A binder to this site on the Ras-binding domain of human phosphatidylinositol 4-phosphate 3-kinase C2 domain-containing subunit beta must cover exposed aliphatic and aromatic side chains while accommodating the acidic and basic groups around them. The binder here is a 119-residue nanobody. All structures and outcomes below are computed predictions, with no measured affinities behind them.

Target sequence: EVNLKVTVLCDRLQEALTFTCNCSSTVDLLIYQTLCYTHDDLRNVDVGDFVLKPCGLEEFLQNKHALGSHEYIQYCRKFDIDIRLQLME

Starting nanobody: EVQLVESGGGLVQPGGSLRLSCAASGFTFEDEYLSWVRQAPGKGLEWVATIQPDPDIKDYVDSVKGRFTISRDNAKKSLYLQMNSLRAEDTAVYYCAKLDLSGSYKFYRGQGTLVTVSS

Modelled complex:
């Protein structure tokens, strides 16, 4: 299965964002997609200043790595657990 | 210079369909990540869909999954968004966008095309 349903939480937004992503998509692409909602003009924003953190873990996903290459993502898929990530600067 | 020109917007009733087009120039089209983003009146920007250089790799915001299809035609240097089962909340200016993931994270977009979904 190549598609992932990913929920991203942002302190600046009252609602969580849900994306359907290819497992080969890199974390920085998901950060970019999230930043569309938190910023009016992405031309002044550096995606590299942000990271995604699995909810409940003290680890960060690697921005240049595919979503599907991360142990947290693999674990969630294996055990049918919702993927929930926090956007952090 | 990077240029992105959107077209195909208009007024449509709920449940209707529209197909948006984006003509691109000034970069190697087939190598780039391309997106549709939208901005509803008085609201912030929303990401809608992204297509990768491998055109089989597509990502969508959950609210449009199953209704919208992003596609590209590398020979025509064109990006498309097929929008079906349109709802009032899809009303927005739609922008064709290019994201440089190779290091600069530079974001480019066109002037947009207005889609109004109203009965």
């Amino acid at each position: 299965e190549v598609n992932l349903k990913v929920t991203v939480l942002c302190d600046r937004l009252q609602e969580a964002l849900t994306f359907t992503c290819n497992c080969s998509s890199t974390v920085d692409l998901l950060i970019y997609q999230t930043l569309c909602y938190t910023h009016d003009d992405l031309r002044n924003v550096d995606v590299g200043d942000f990271v995604l953190k699995p909810c409940g873990l003290e680890e960060f996903l690697q921005n240049k790595h595919a979503l599907g290459s991360h142990e947290y993502i693999q674990y969630c898929r294996k055990f049918d657990i919702d993927i929930r990530l926090q956007l952090m600067e | 210079e990077v240029q992105l020109v959107e077209s195909g917007g208009g007024l449509v009733q709920p449940g209707g369909s529209l197909r948006l087009s984006c003509a691109a120039s000034g970069f190697t089209f087939e190598d780039e990540y391309l997106s549709w983003v939208r901005q509803a009146p008085g609201k912030g920007l929303e990401w809608v869909a992204t297509i990768q250089p491998d055109p089989d790799i597509k990502d969508y915001v959950d609210s449009v999954k199953g209704r919208f299809t992003i596609s590209r035609d590398n020979a025509k240097k064109s990006l498309y968004l097929q929008m079906n089962s349109l709802r009032a909340e899809d009303t927005a200016v739609y922008y064709c966008a290019k994201l440089d993931l190779s290091g600069s994270y530079k974001f480019y977009r066109g002037q947009g095309t207005l889609v109004t979904v109203s009965s």

Numbering is sequential along each chain and follows no antibody scheme. Initially, binder framework residue W47 lies against target F19, Q33 and C36, CDR2 meets target T20 to S25, and CDR3 covers target D28, L29, Y32, L42, R43 and V47. Each design makes replacements in the current lead, at first the starting nanobody.

Design 1 combines S to W at position 102 with Y to E at position 105, and is predicted to be deleterious. Binder W102, like the serine, only grazes target K64. Binder Y105 hydrogen-bonds to target D28 and K64, whereas E105 forms a salt bridge with K64 but sits near target D28 and D46. Repulsion between carboxylates may outweigh the new pairing, although the two replacements are not separated.

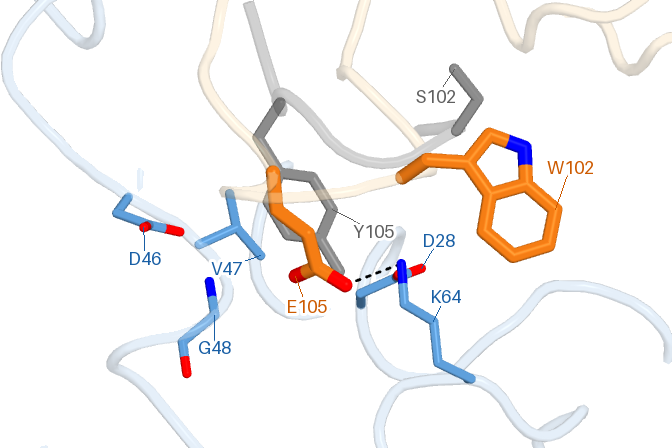
Y to E at position 105 and S to W at position 102, with old side chains gray, new ones orange, and target D28, D46, V47, G48 and K64 blue. Throughout, dashed lines are the polar contacts of just the one model drawn; the discussion ignores those that don't recur across predictions.

In design 2, L to F at position 101 and F to E at position 107 are together predicted to weaken binding. Binder F101 keeps the leucine's contacts with target L29 and K64 and adds D28. Binder E107 still touches target Y32 and L42, but loses the phenylalanine's packing against R43 without forming a salt bridge.

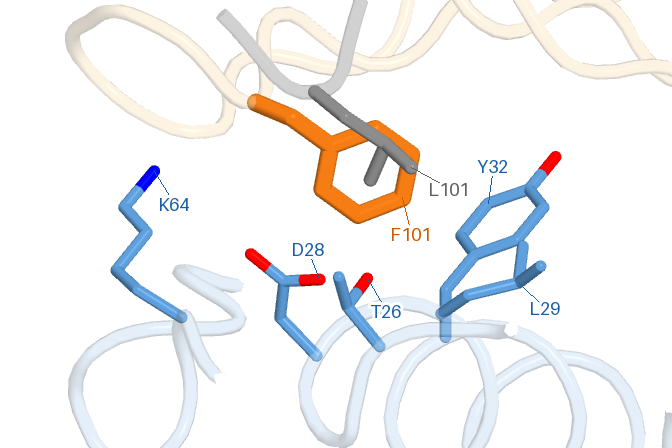
L to F at position 101, beside target D28, L29, Y32 and K64.

Design 3, L to F at position 101 alone, is predicted to be neutral. The ring reaches beyond target L29 to D28 and Y32, and the backbone hydrogen bond to target K64 persists. This tolerance points to the glutamate as the liability in design 2.

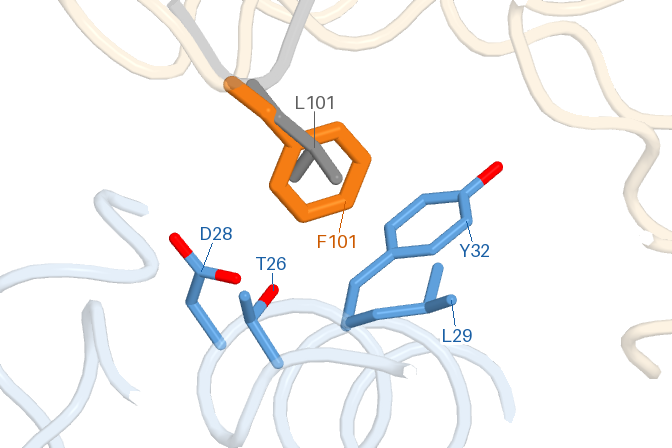
L to F at position 101, with target T26, D28, L29 and Y32.

For design 4, Y to P at position 33, the predicted effect is negligible. Both residues at this CDR1 position rest on target L29, suggesting that the contact needs no aromatic ring.

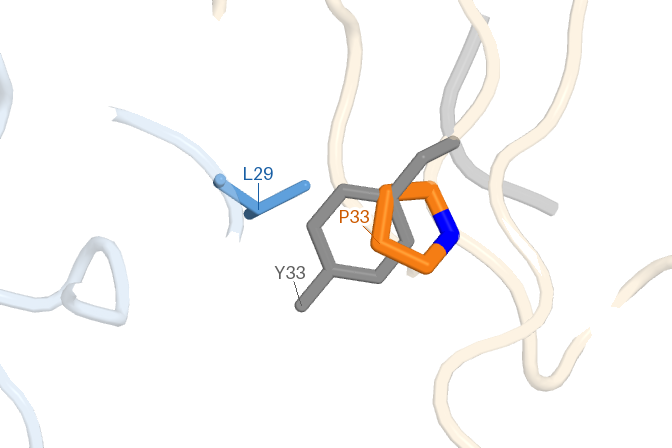
Y to P at position 33, next to target L29.

Design 5 introduces Q to N at position 52, L to I at position 99 and F to M at position 107, and is about level by the score. The shorter binder N52 loses the hydrogen bond to target S25, while binder I99 stays on target Y32. Binder M107 keeps target Y32 and L42 but not R43. The starting nanobody remains the current lead.

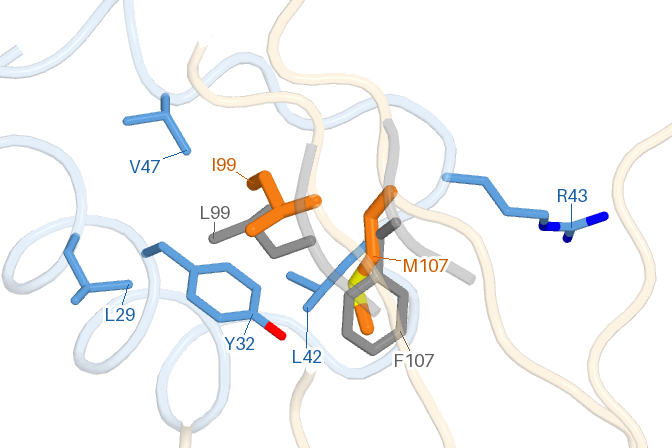
F to M at position 107 and L to I at position 99, among target Y32, L42, R43 and V47.

Design 6, F to W at position 107, is predicted to be beneficial. The indole preserves packing against target Y32, L42 and R43 and adds a hydrogen bond to Y32. A broader ring bearing a polar NH plausibly suits this partly polar patch. This design becomes the current lead.

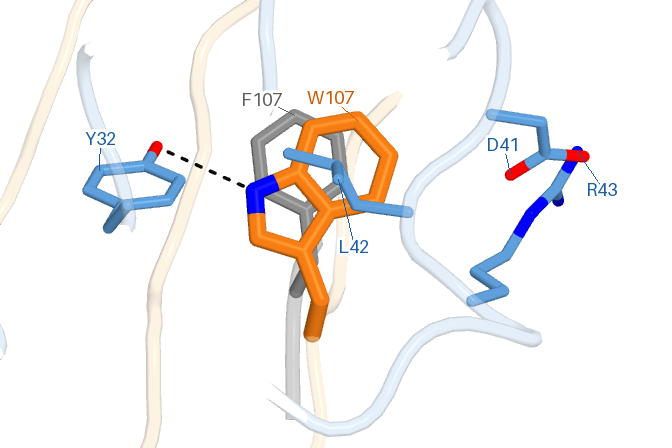
F to W at position 107, with target Y32, D41, L42 and R43.

Design 7 pairs Y to R at position 105 with K to F at position 106, and the predicted effect is strongly negative. Binder F106 reaches target N44, V45 and D46, where the lysine has no stable contact. Binder R105, however, gives up the tyrosine's contacts with target D28 and V47 and brings positive charge near target K64, a likely contributor to the penalty.

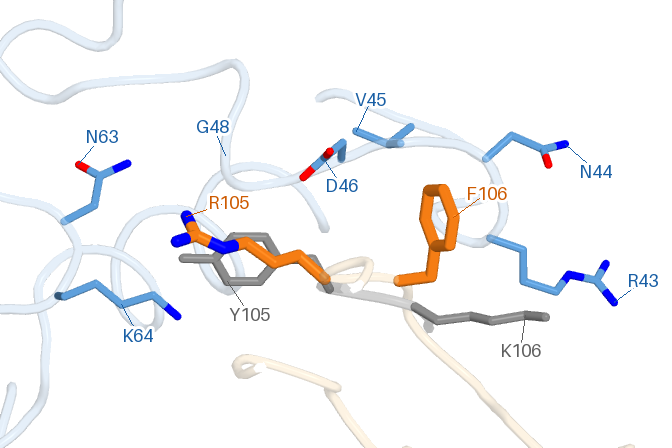
Y to R at position 105 and K to F at position 106, near target N44, V45, D46, G48 and K64.

With Y to V at position 105, design 8 is inferior by the score. Valine retains target V47 and gains a backbone hydrogen bond to target V45, but loses D28 and G48. Glutamate, arginine and valine all forfeit the hydrogen bond to target D28, which suggests that it is part of the tyrosine's value.

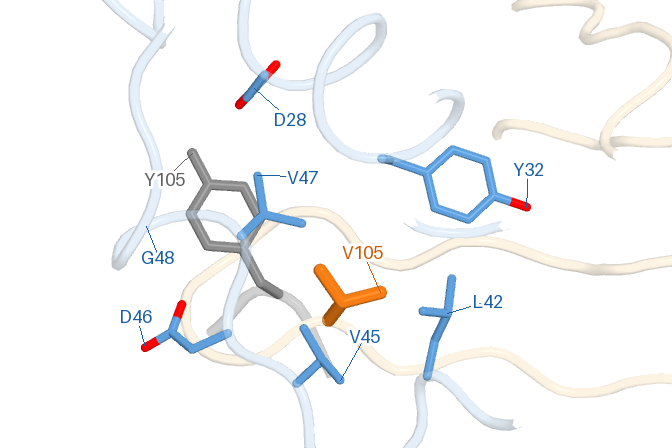
Y to V at position 105, with target D28, V45, V47 and G48.

Design 9, L to H at position 101 with Y to V at position 105, is predicted to weaken binding greatly. No reliable binding geometry emerges, so the fate of the contacts with target D28, V47 and K64 is unknown. The drop exceeds that for valine alone, implying an added cost of histidine in this background.

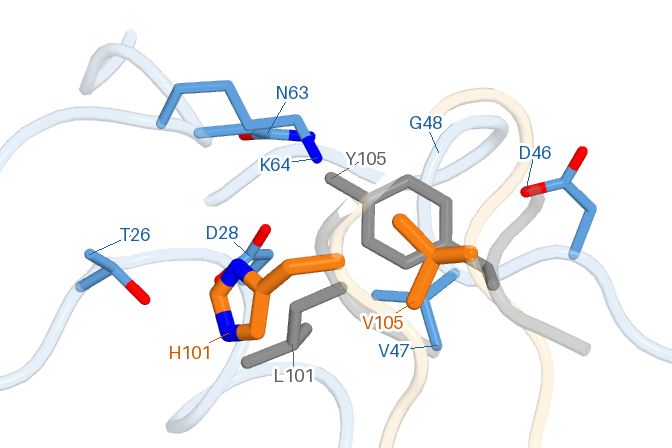
Y to V at position 105 and L to H at position 101, with target D28, V47, G48 and K64.

In design 10, L to F at position 101 and G to D at position 103 are predicted to be neutral together. Binder F101 again spreads over target D28, L29 and Y32 without evident benefit. Binder G103 only brushes target K64, and the aspartate finds no lasting partner.

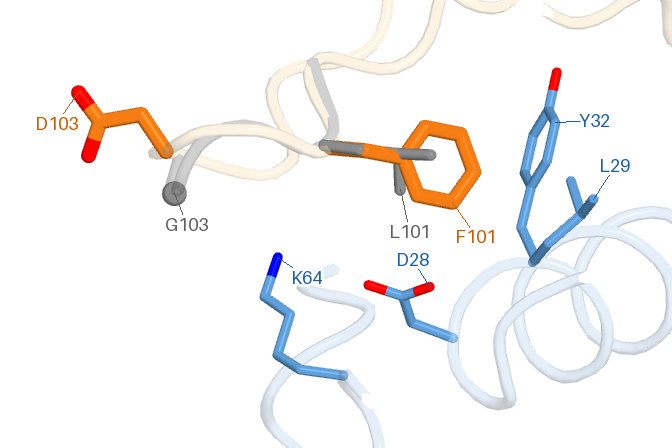
L to F at position 101 and G to D at position 103, with target D28, L29, Y32 and K64.

Design 11 carries S to I at position 35, D to N at position 59 and W to E at position 107, and is predicted to be deleterious. Binder I35 lacks the serine's hydrogen bond to target Y32, and binder N59 exchanges a bond to target S25 for one to target N3. Binder E107 loses target R43. Any of these changes could contribute.

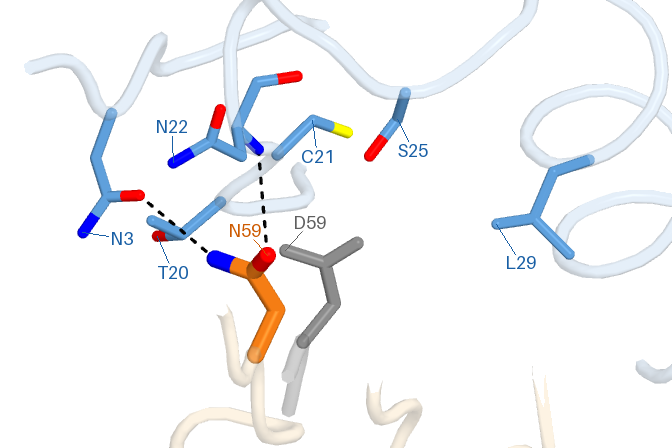
D to N at position 59, among target N3, C21, N22 and S25.

Design 12 isolates W to E at position 107 and is far inferior by the score. Glutamate still hydrogen-bonds to target Y32, but offers less nonpolar surface and no packing against R43. Binder S35 also loses its contacts with target Y32. The other replacements in design 11 thus appear to soften the penalty.

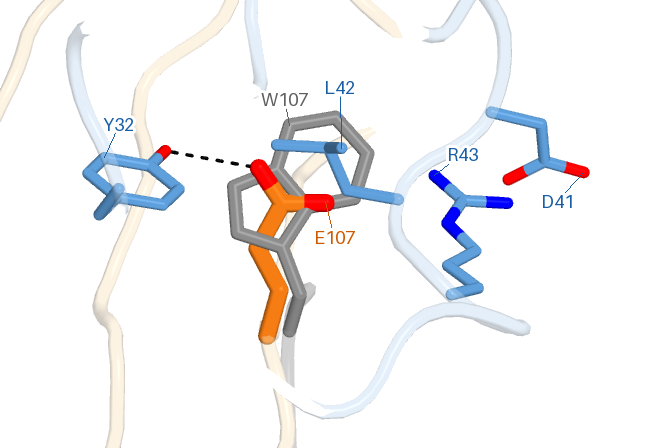
W to E at position 107, with target Y32, D41, L42 and R43.

For design 13, W to H at position 107, the predicted effect is strongly negative. The smaller ring keeps target L42 and the hydrogen bond to target Y32 but loses R43, and binder S35 again disengages. That hydrogen bond alone evidently cannot account for the advantage of tryptophan.

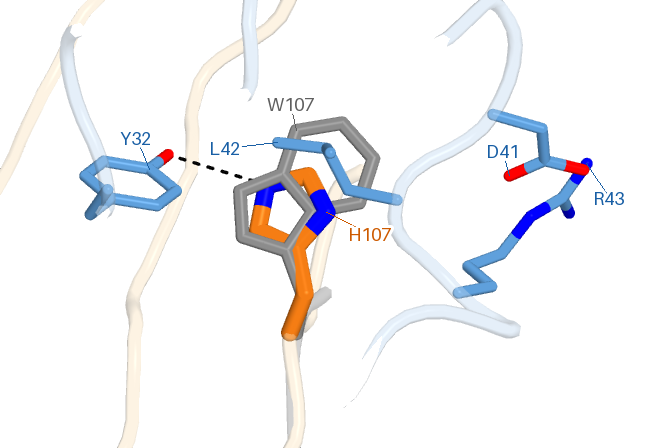
W to H at position 107, beside target Y32, D41, L42 and R43.

Design 14, W to Y at position 107, is predicted to weaken binding. Tyrosine retains packing against target Y32, L42 and R43 without the hydrogen bond, and costs less than histidine. Among these single replacements, broad packing seems to matter most, with the hydrogen bond a further advantage.

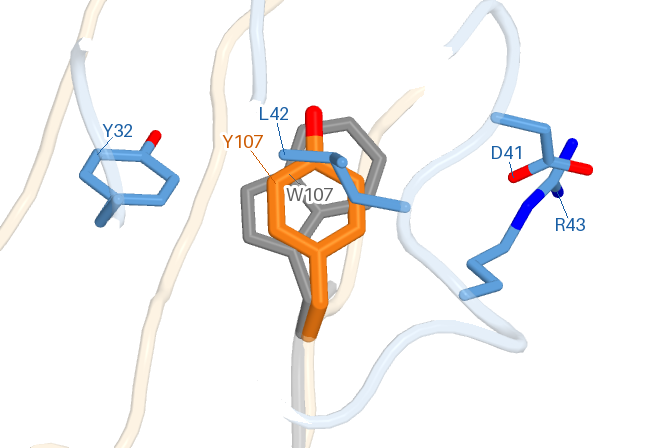
W to Y at position 107, near target Y32, D41, L42 and R43.

Design 15 combines L to I at position 99, S to D at position 102 and S to T at position 104, and is predicted to strengthen binding. Binder I99 keeps target Y32 but loses V47, binder D102 comes only marginally into contact with target K64, and position 104 stays unengaged. Elsewhere, binder L45 gains a backbone hydrogen bond to target D40, and binder T50 a hydrogen bond to target Q33. The local contacts do not explain the gain, and all three replacements pass into the current lead.

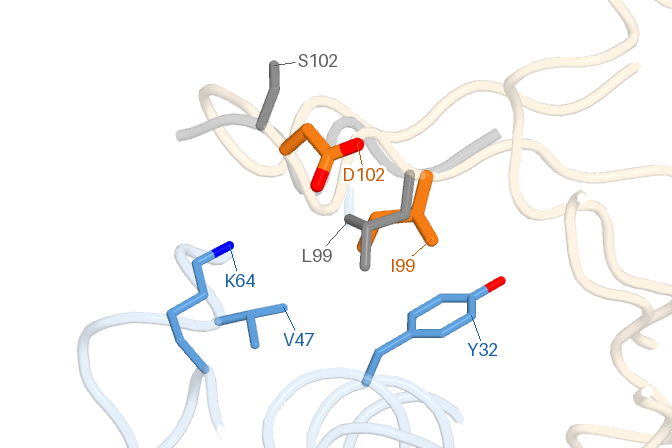
L to I at position 99 and S to D at position 102, with target Y32, V47 and K64.

Design 16, L to R at position 101 with W to P at position 107, is slightly superior by the score. Binder R101 retains the contacts with target L29 and K64, adding a salt bridge to target D28 and a hydrogen bond to target T26. Binder P107 touches only target R43, giving up Y32, D41 and L42. The new polar contacts may offset that loss, but neither replacement is tested alone. Both are carried forward.

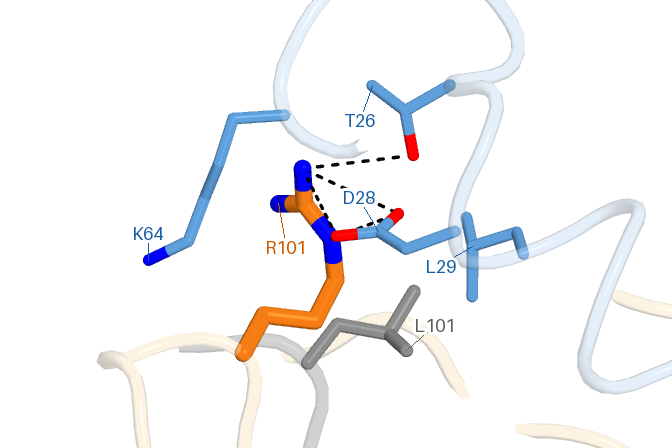
L to R at position 101, with target T26, D28, L29 and K64.

Design 16 is the best overall and is far superior to the starting nanobody by the score. It differs at binder I99, R101, D102, T104 and P107, all in CDR3.

Final sequence: EVQLVESGGGLVQPGGSLRLSCAASGFTFEDEYLSWVRQAPGKGLEWVATIQPDPDIKDYVDSVKGRFTISRDNAKKSLYLQMNSLRAEDTAVYYCAKIDRDGTYKPYRGQGTLVTVSS

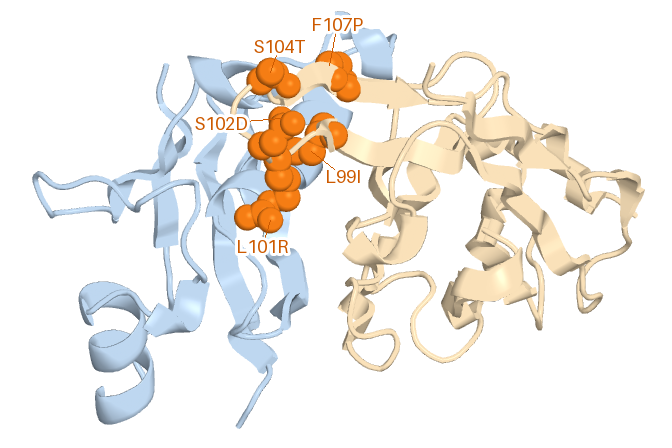
The whole final complex, with the target pale blue, the binder pale orange and side chains that differ from the start as orange spheres.

The predictions favor a binder that engages target D28 through a hydrogen-bonding tyrosine at position 105 and, more tentatively, an arginine at position 101, where leucine and phenylalanine are also tolerated. An aliphatic residue at position 99 covers target Y32. At position 107, tryptophan is best in single comparisons, although proline is accommodated alongside binder R101. Binder L45, W47 and D59 supply nonpolar packing and hydrogen bonds outside CDR3, but their individual importance is untested. The predictions disfavor glutamate or histidine at position 107, tyrosine in place of tryptophan there, and valine at position 105, especially with histidine at position 101. Charged residues at position 105, seen only in combinations, also appear unfavorable, plausibly because target D28, D46 and K64 present a like charge to either sign.